# Mutations in a Minibinder for the CS Domain of NudC Domain-Containing Protein 2

The target was the CS domain of mouse NudC domain-containing protein 2.

Target sequence: CGTPWGQWYQTLEEVFIEVQVPPGTRAQDIQCGLQSRHVALAVGGREILKGKLFDSTIADEGTWTLEDRKMVRIVLTKTKRDAANCWTSLL

Starting binder sequence: HSPRERRLERMRRRLKRIIQTLLNLLRAIKRIRREYGLEKIKKAAQAITKRMIRAAQNMLFDVEEALQ

Here is the predicted structure of the unmutated complex.
Amino acid sequence: CGTPWGQWYQTLEEVFIEVQVPPGTRAQDIQCGLQSRHVALAVGGREILKGKLFDSTIADEGTWTLEDRKMVRIVLTKTKRDAANCWTSLL
Amino acid sequence: HSPRERRLERMRRRLKRIIQTLLNLLRAIKRIRREYGLEKIKKAAQAITKRMIRAAQNMLFDVEEALQ
């Protein structure tokens, strides 16, 4: 699914959030909070994504990386992994 | 291409491979079953692996800055 800041997509078990960031962004410029039902991402103090997730995730397994100096990739692990629990929106 | 640039490009490729290996390790750690009282060990392993990924990413950023 496309968004103004990038895209998100999912598998049965995981949710992926890919956020475009300005060239030259460093990992230290990124503030990313990953909680069971909440996500927050700010780059250089500017909030890009913040909200309550469609469904719960396993907080300890949430991970973010800065890739190719221009994208933050967030990977979340769904609590409910049944085929009936496909997320119809990110937030 | 200068010898310095070739060395930096080799470092860049190695760091990318290291980061991918660490991400694969993190995924494997996530699959550890919690019902055997391994929750504390699992959390510690995830935390250590995430710190290693961050350090490698910082090194990769420095190498890419030197090339560009």

All structures and binding effects described here were predicted by computation, and none was measured experimentally.

## 1. K43R, K50R and R54E

Together, K43R, K50R and R54E amounted to a predicted loss for binding relative to the parent (the best design so far, here the starting sequence). On the binder's second helix, K43 had formed a salt bridge with target D60, while K50 had hydrogen-bonded to the target backbone at D60 and G62, and R54 at W64. The mutant could not be placed reliably. Glutamate cannot donate hydrogen bonds as arginine does, which may have mattered, but no mutation was isolated.

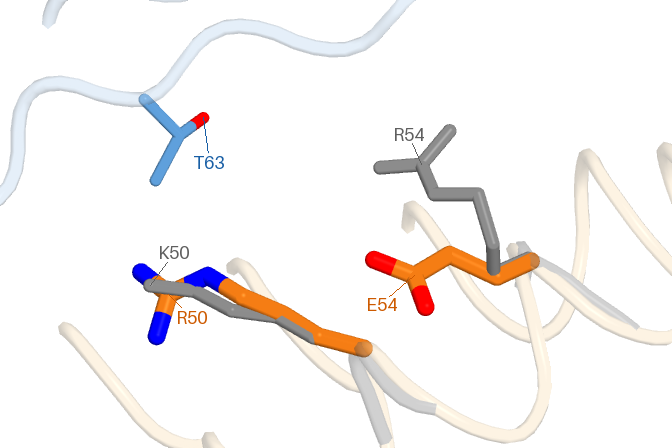
K50R and R54E near target T63, with the old binder laid onto the new pose, old side chains in gray, new ones in orange and target residues in blue. The close-ups each come from a single predicted structure, whose polar contacts are dashed; the discussion ignores those that don't recur across predictions.

## 2. K16Y and R54M

Our model estimated that K16Y with R54M diminished binding. Binder K16, on the first helix, had only grazed target D68, whereas R54 had both rested against target W64 and bonded to its backbone. Methionine keeps a long side chain but lacks a hydrogen-bond donor. That was a plausible cost, although the new pose was uncertain and the tyrosine may have contributed.

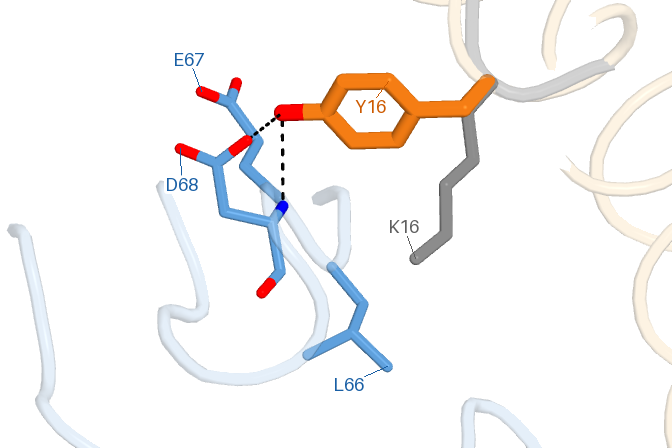
K16Y near target L66, E67 and D68, with the old binder laid onto the new pose.

## 3. Q57S, N58Y and F61Q

In the modelled complex, the Q57S, N58Y and F61Q variant bound about as favorably as the parent, which was retained. Late in the second helix, Q57 had touched target T65 and bonded to the backbone of target L66, N58 had brushed target A27, and F61 had lain against target R26 and R69. No dependable pose emerged to explain why replacing all three was tolerated.

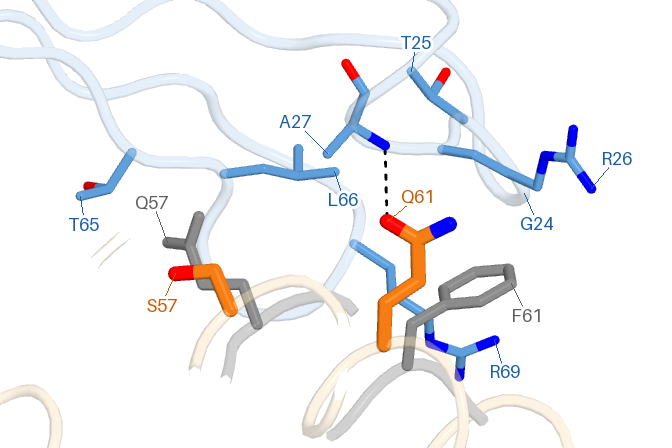
F61Q and Q57S with target R26, A27, T65, L66 and R69.

## 4. R27N, I53S and R54M

When R27N, I53S and R54M were applied, association with the target was expected to weaken. Binder R27 and I53 had made only marginal contact with target E14 and T65, respectively, so R54 had the most to lose. The mutant's placement was unresolved. Another setback involving R54 suggested that its hold on target W64 mattered, though other mutations again accompanied it.

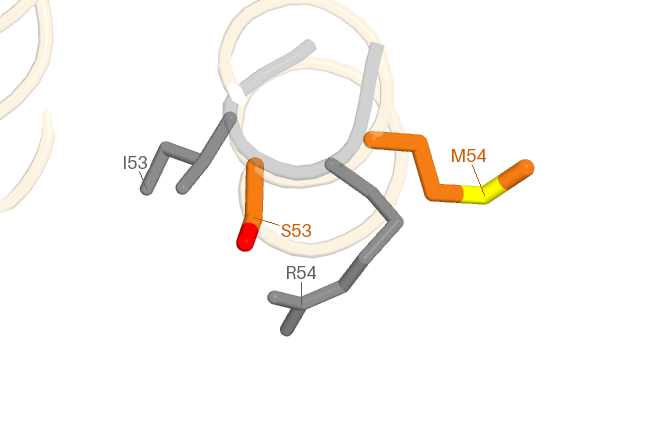
R54M and I53S, with the old binder laid onto the new pose and no target residue close enough to draw.

## 5. K30R and Q46E

The predicted interaction suffered with K30R and Q46E. From the first helix, K30 had hydrogen-bonded to target T63 and the backbone of target E61. Binder Q46 had sat at the fringe of target D60 and E61, so a glutamate there might have been repelled by the acidic pair. Without a trustworthy pose, a poor fit of the bulkier arginine remained equally possible.

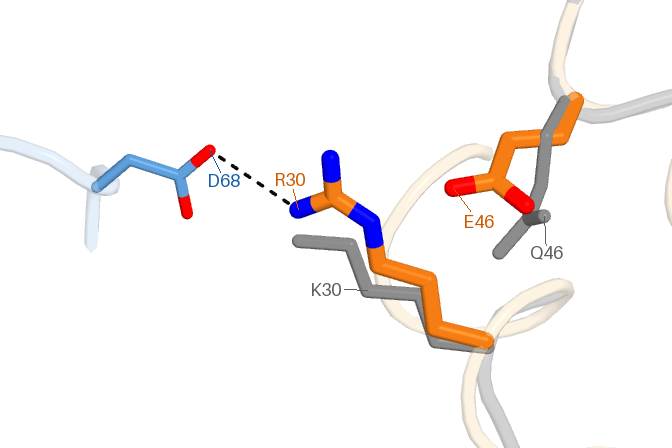
K30R and Q46E with target D68, the old binder laid onto the new pose.

## 6. Q57W

On its own, Q57W registered as a loss for computed binding. The glutamine had lain across target T65 and bonded to the backbone of target L66. A large, rigid indole probably fitted this stretch of strand poorly, although the mutant's geometry was too uncertain to confirm it.

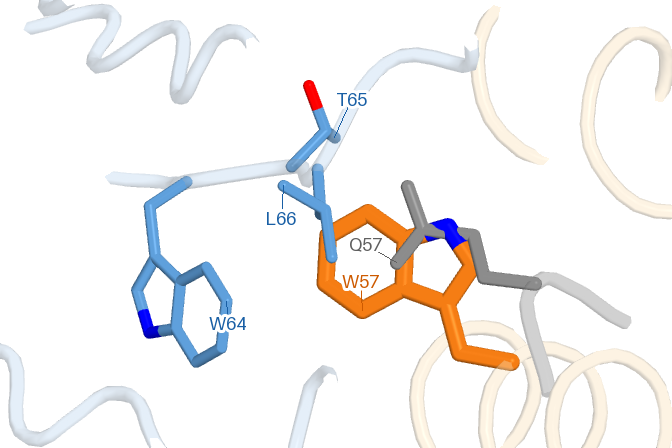
Q57W beside target W64, T65 and L66.

## 7. L23T, K30N and K42F

By our model's estimate, L23T, K30N and K42F reduced binding. Both lysines had engaged target E61, K30 at its backbone and K42 through a salt bridge, while L23 had scarcely reached target T65. Removing two positive charges beside an acidic residue offered a likely explanation, but no clear pose was obtained and the individual effects could not be separated.

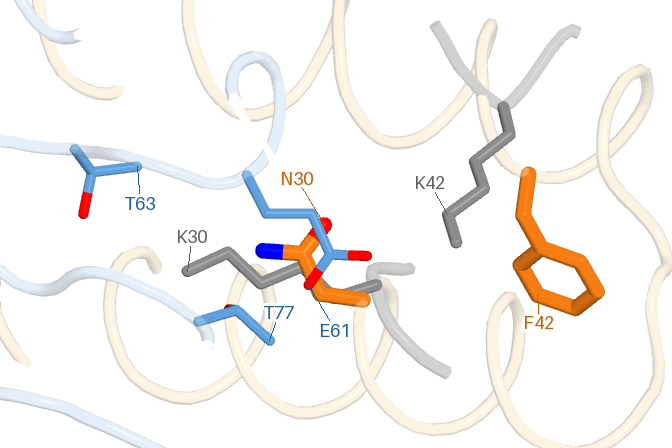
K30N and K42F with target E61, T63 and T77.

## 8. E64Q

The E64Q variant was modelled as binding about as well as the parent and was not adopted. Near the end of the second helix, glutamate and glutamine both rested against target R69, suggesting that this contact did not need a negative charge. Binder Q57 lost its hydrogen bond to the backbone of target L66 without evident cost.

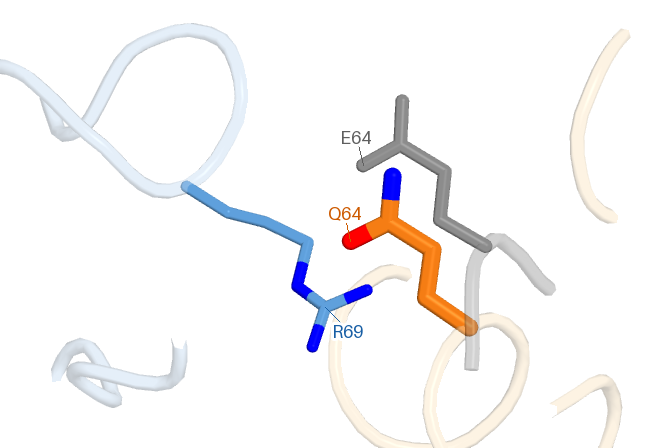
E64Q beside target R69.

## 9. N24D and Q46L

With N24D and Q46L applied, binding was expected to strengthen, and this design became the parent. Binder position 24 made no steady target contact in either form. At position 46, leucine settled against target D60 and E61, which glutamine had only skimmed. Even acidic residues have methylene groups for a nonpolar side chain to cover, making this packing the likelier, though unproven, source of the gain.

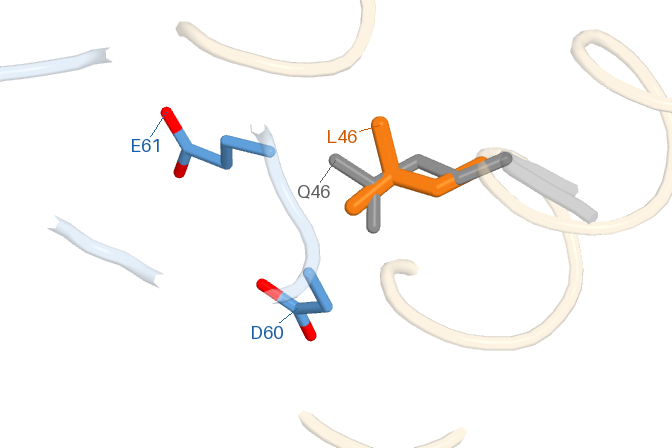
Q46L beside target D60 and E61.

## 10. R14N, L46Q and F61D

The computed interaction was essentially unaffected by R14N, L46Q and F61D, so the parent stood. Binder position 14 stayed out of contact, and the restored Q46 touched target E61 but not D60. Binder D61 kept phenylalanine's contact with target R26 and added a hydrogen bond to the backbone of target A27. Among other shifts, binder K30 gained a bond to target T63, and binder R34 lost a salt bridge to target D60. Gains and losses may have cancelled.

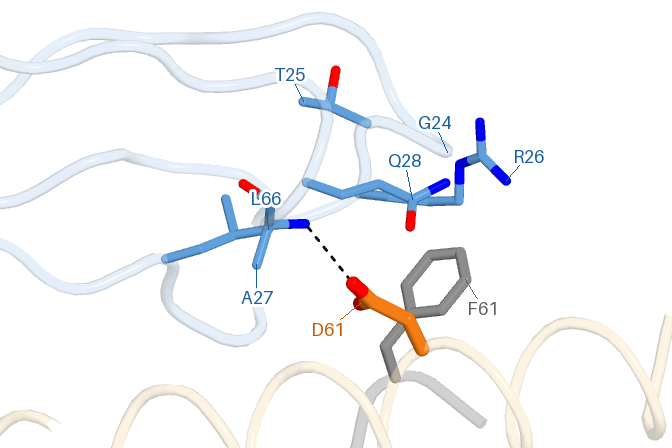
F61D with target G24 through Q28 and L66.

## 11. L46R and F61N

The pair L46R and F61N was a setback for predicted binding. Binder N61 still touched target R26, and R46 formed salt bridges with target D60 and E61. However, binder R34 lost its own bridges to that pair and lay near the like charge of target R81, while binder K30 traded its bond to the target E61 backbone for one to target T77. The new arginine seemed to compete for partners that were already engaged.

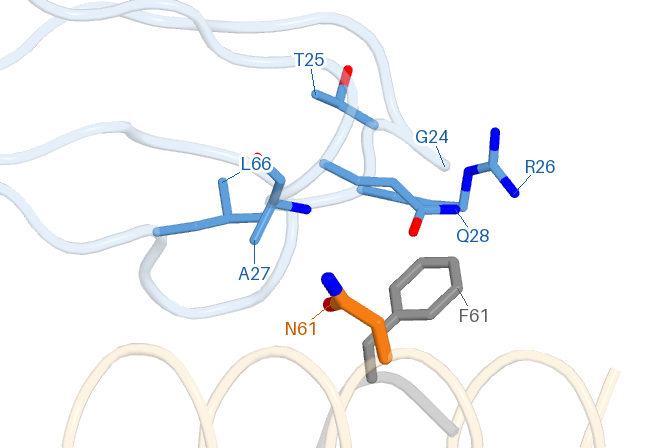
F61N with target G24 through Q28 and L66.

## 12. L46R

Our model indicated that L46R alone diminished binding. Leucine had covered target D60 and E61, and the arginine variant had no well-defined pose. With binder K30, R34, K42 and K43 already around these acids, another long, positive side chain may have crowded the site. The preceding decline therefore need not have come from F61N.

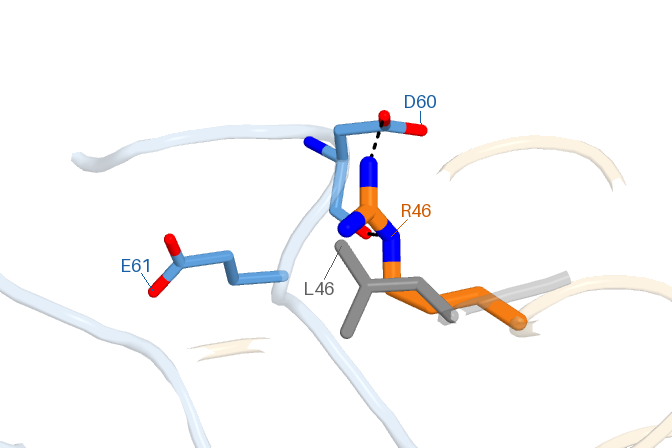
L46R with target D60 and E61.

## 13. D24N and R51A

In the modelled complex, the D24N and R51A variant bound about as favorably as the parent, which was kept. Neither position held a steady target contact before or after. Elsewhere, binder D62 and E65 gained salt bridges to target R26 and R69, respectively, without net benefit. Tolerance of the reversion at position 24 supported Q46L as the useful mutation in design 9.

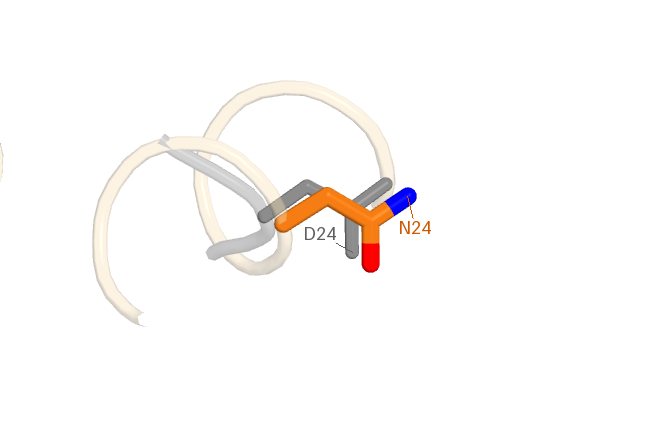
D24N, with no target residue close enough to draw.

## 14. R34N

When R34N was introduced, the hold on the target was predicted to weaken. From the loop between the binder's helices, arginine had formed salt bridges with target D60 and E61. The shorter, neutral asparagine kept no steady contact, implying that reach and charge mattered here. Binder R54 also lost its bond to the backbone of target W64, so part of the cost may have arisen farther along the interface.

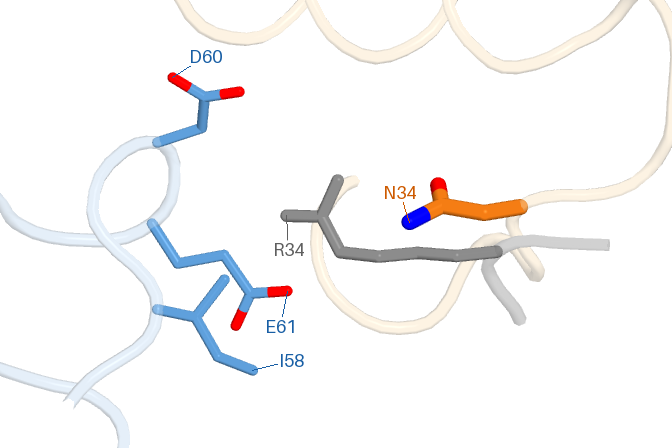
R34N with target I58, D60 and E61.

## 15. M11I, L46I and F61D

The predicted interaction benefited from M11I, L46I and F61D, and all three were carried forward. Binder position 11 remained out of contact, I46 lay against target E61, and L23 gained contact with target T65. Where F61 had touched only target R26, binder D61 met R26 and A27 and hydrogen-bonded to the target backbone at A27 and Q28. A carboxylate suits exposed backbone NH groups, especially beside an arginine. Comparison with design 10 suggested that it paid off when position 46 stayed aliphatic, although F61D was never tested alone.

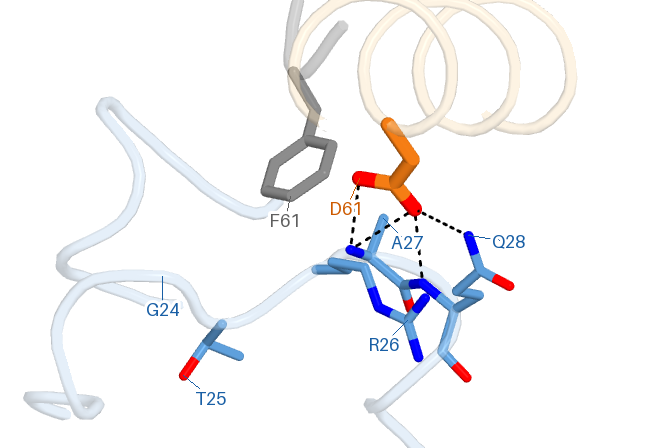
F61D beside target G24, T25, R26, A27 and Q28.

## 16. N58F

The single mutation N58F was a gain for modelled binding and passed into the parent. Asparagine had made no lasting target contact, whereas phenylalanine lay against target A27 and Q28. One helical turn from binder D61, the ring presumably added nonpolar packing on the same target residues whose backbone the aspartate held.

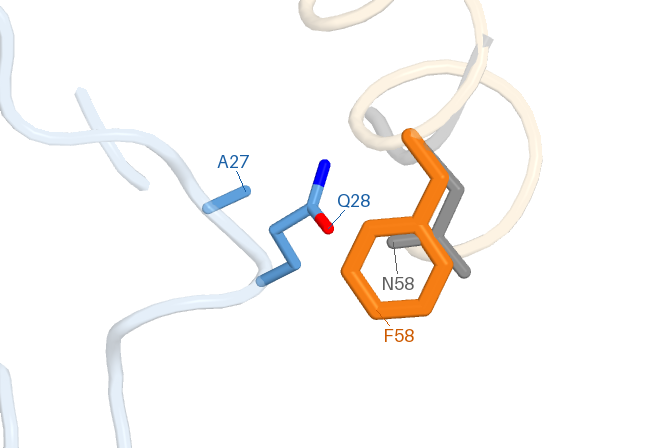
N58F beside target A27 and Q28.

## 17. I53L

Our model estimated that I53L left binding about the same, and the parent was retained. Leucine made fuller contact with target T65 than isoleucine had. Among the accompanying adjustments, binder K30 gained a hydrogen bond to target T63, but binder K16 lost its packing against target D68 and binder Q57 its bond to target L66. Contacts appeared to be redistributed with little overall effect.

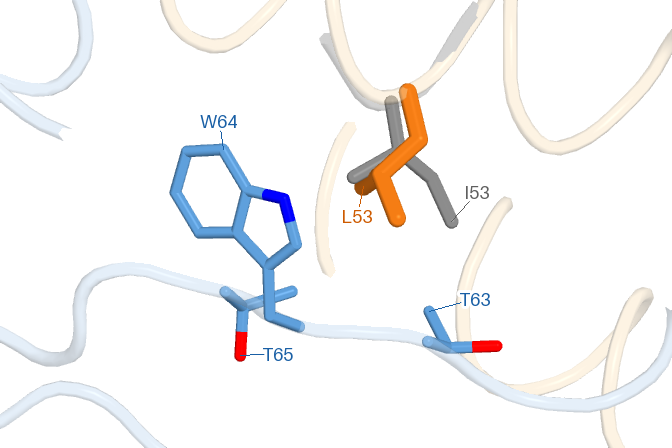
I53L beside target T63, W64 and T65.

## 18. L26R, Q57F and D61T

In the computed complex, the L26R, Q57F and D61T variant bound far less favorably than the parent and was discarded. Binder L26 had rested on target T63, Q57 had engaged target T65 and L66, and D61 had held target R26 through Q28. No credible pose was found. A charge at a packing site, a bulky ring against the strand and removal of the carboxylate could each have contributed.

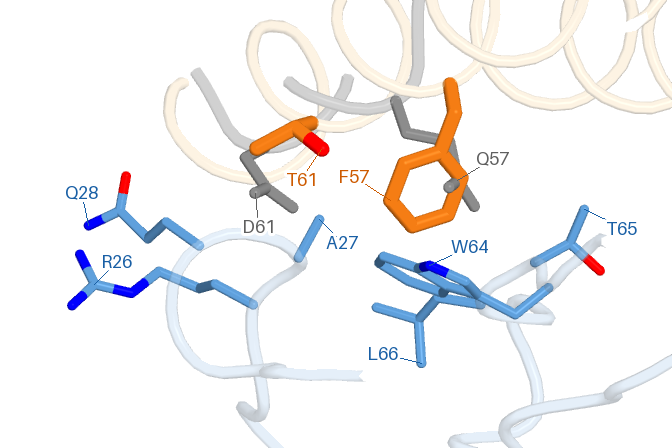
Q57F and D61T with target R26, A27, Q28, W64, T65 and L66.

## The final design and the target's preferences

Design 16 was the best overall, carrying M11I, N24D, Q46I, N58F and F61D relative to the start. Its predicted binding was far better than that of the starting sequence, and its interface was modelled with moderate confidence.

Final binder sequence: HSPRERRLERIRRRLKRIIQTLLDLLRAIKRIRREYGLEKIKKAAIAITKRMIRAAQFMLDDVEEALQ

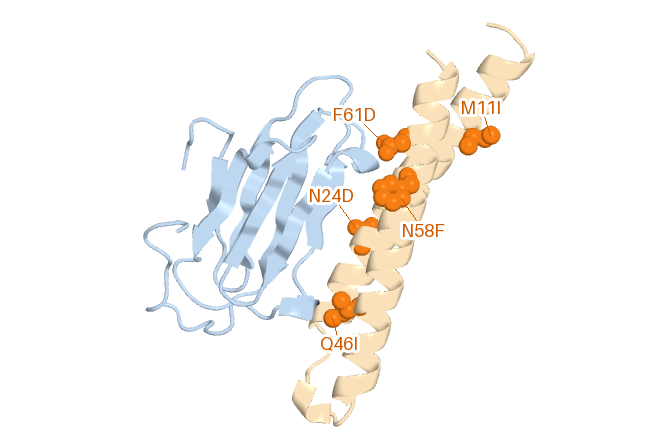
The whole final complex, with the target in pale blue, the binder in pale orange and side chains that differ from the start as orange spheres.

Around target D60 and E61, the predictions favored long, positive side chains at binder positions 30, 34, 42 and 43, with the clearest evidence for R34. Among these charges, they preferred leucine or isoleucine at position 46. Arginine there was unfavorable, as was a design containing glutamate.

Along target G62 through L66, the favored designs kept leucines at binder positions 23 and 26 for packing, and K50, R54 and Q57 for hydrogen bonds to the backbone. Every design that replaced R54 fared worse, though none changed it alone. The Q57 bond appeared dispensable, but both designs with an aromatic residue there declined.

At target R26 through Q28, the predictions favored phenylalanine at binder position 58 for packing and, less directly, aspartate at position 61 to accept backbone hydrogen bonds. Overall, they favored adding such close contacts while preserving the existing charge pairs, and avoiding a short, neutral residue at binder position 34, a charge at 46 or a bulky ring at 57.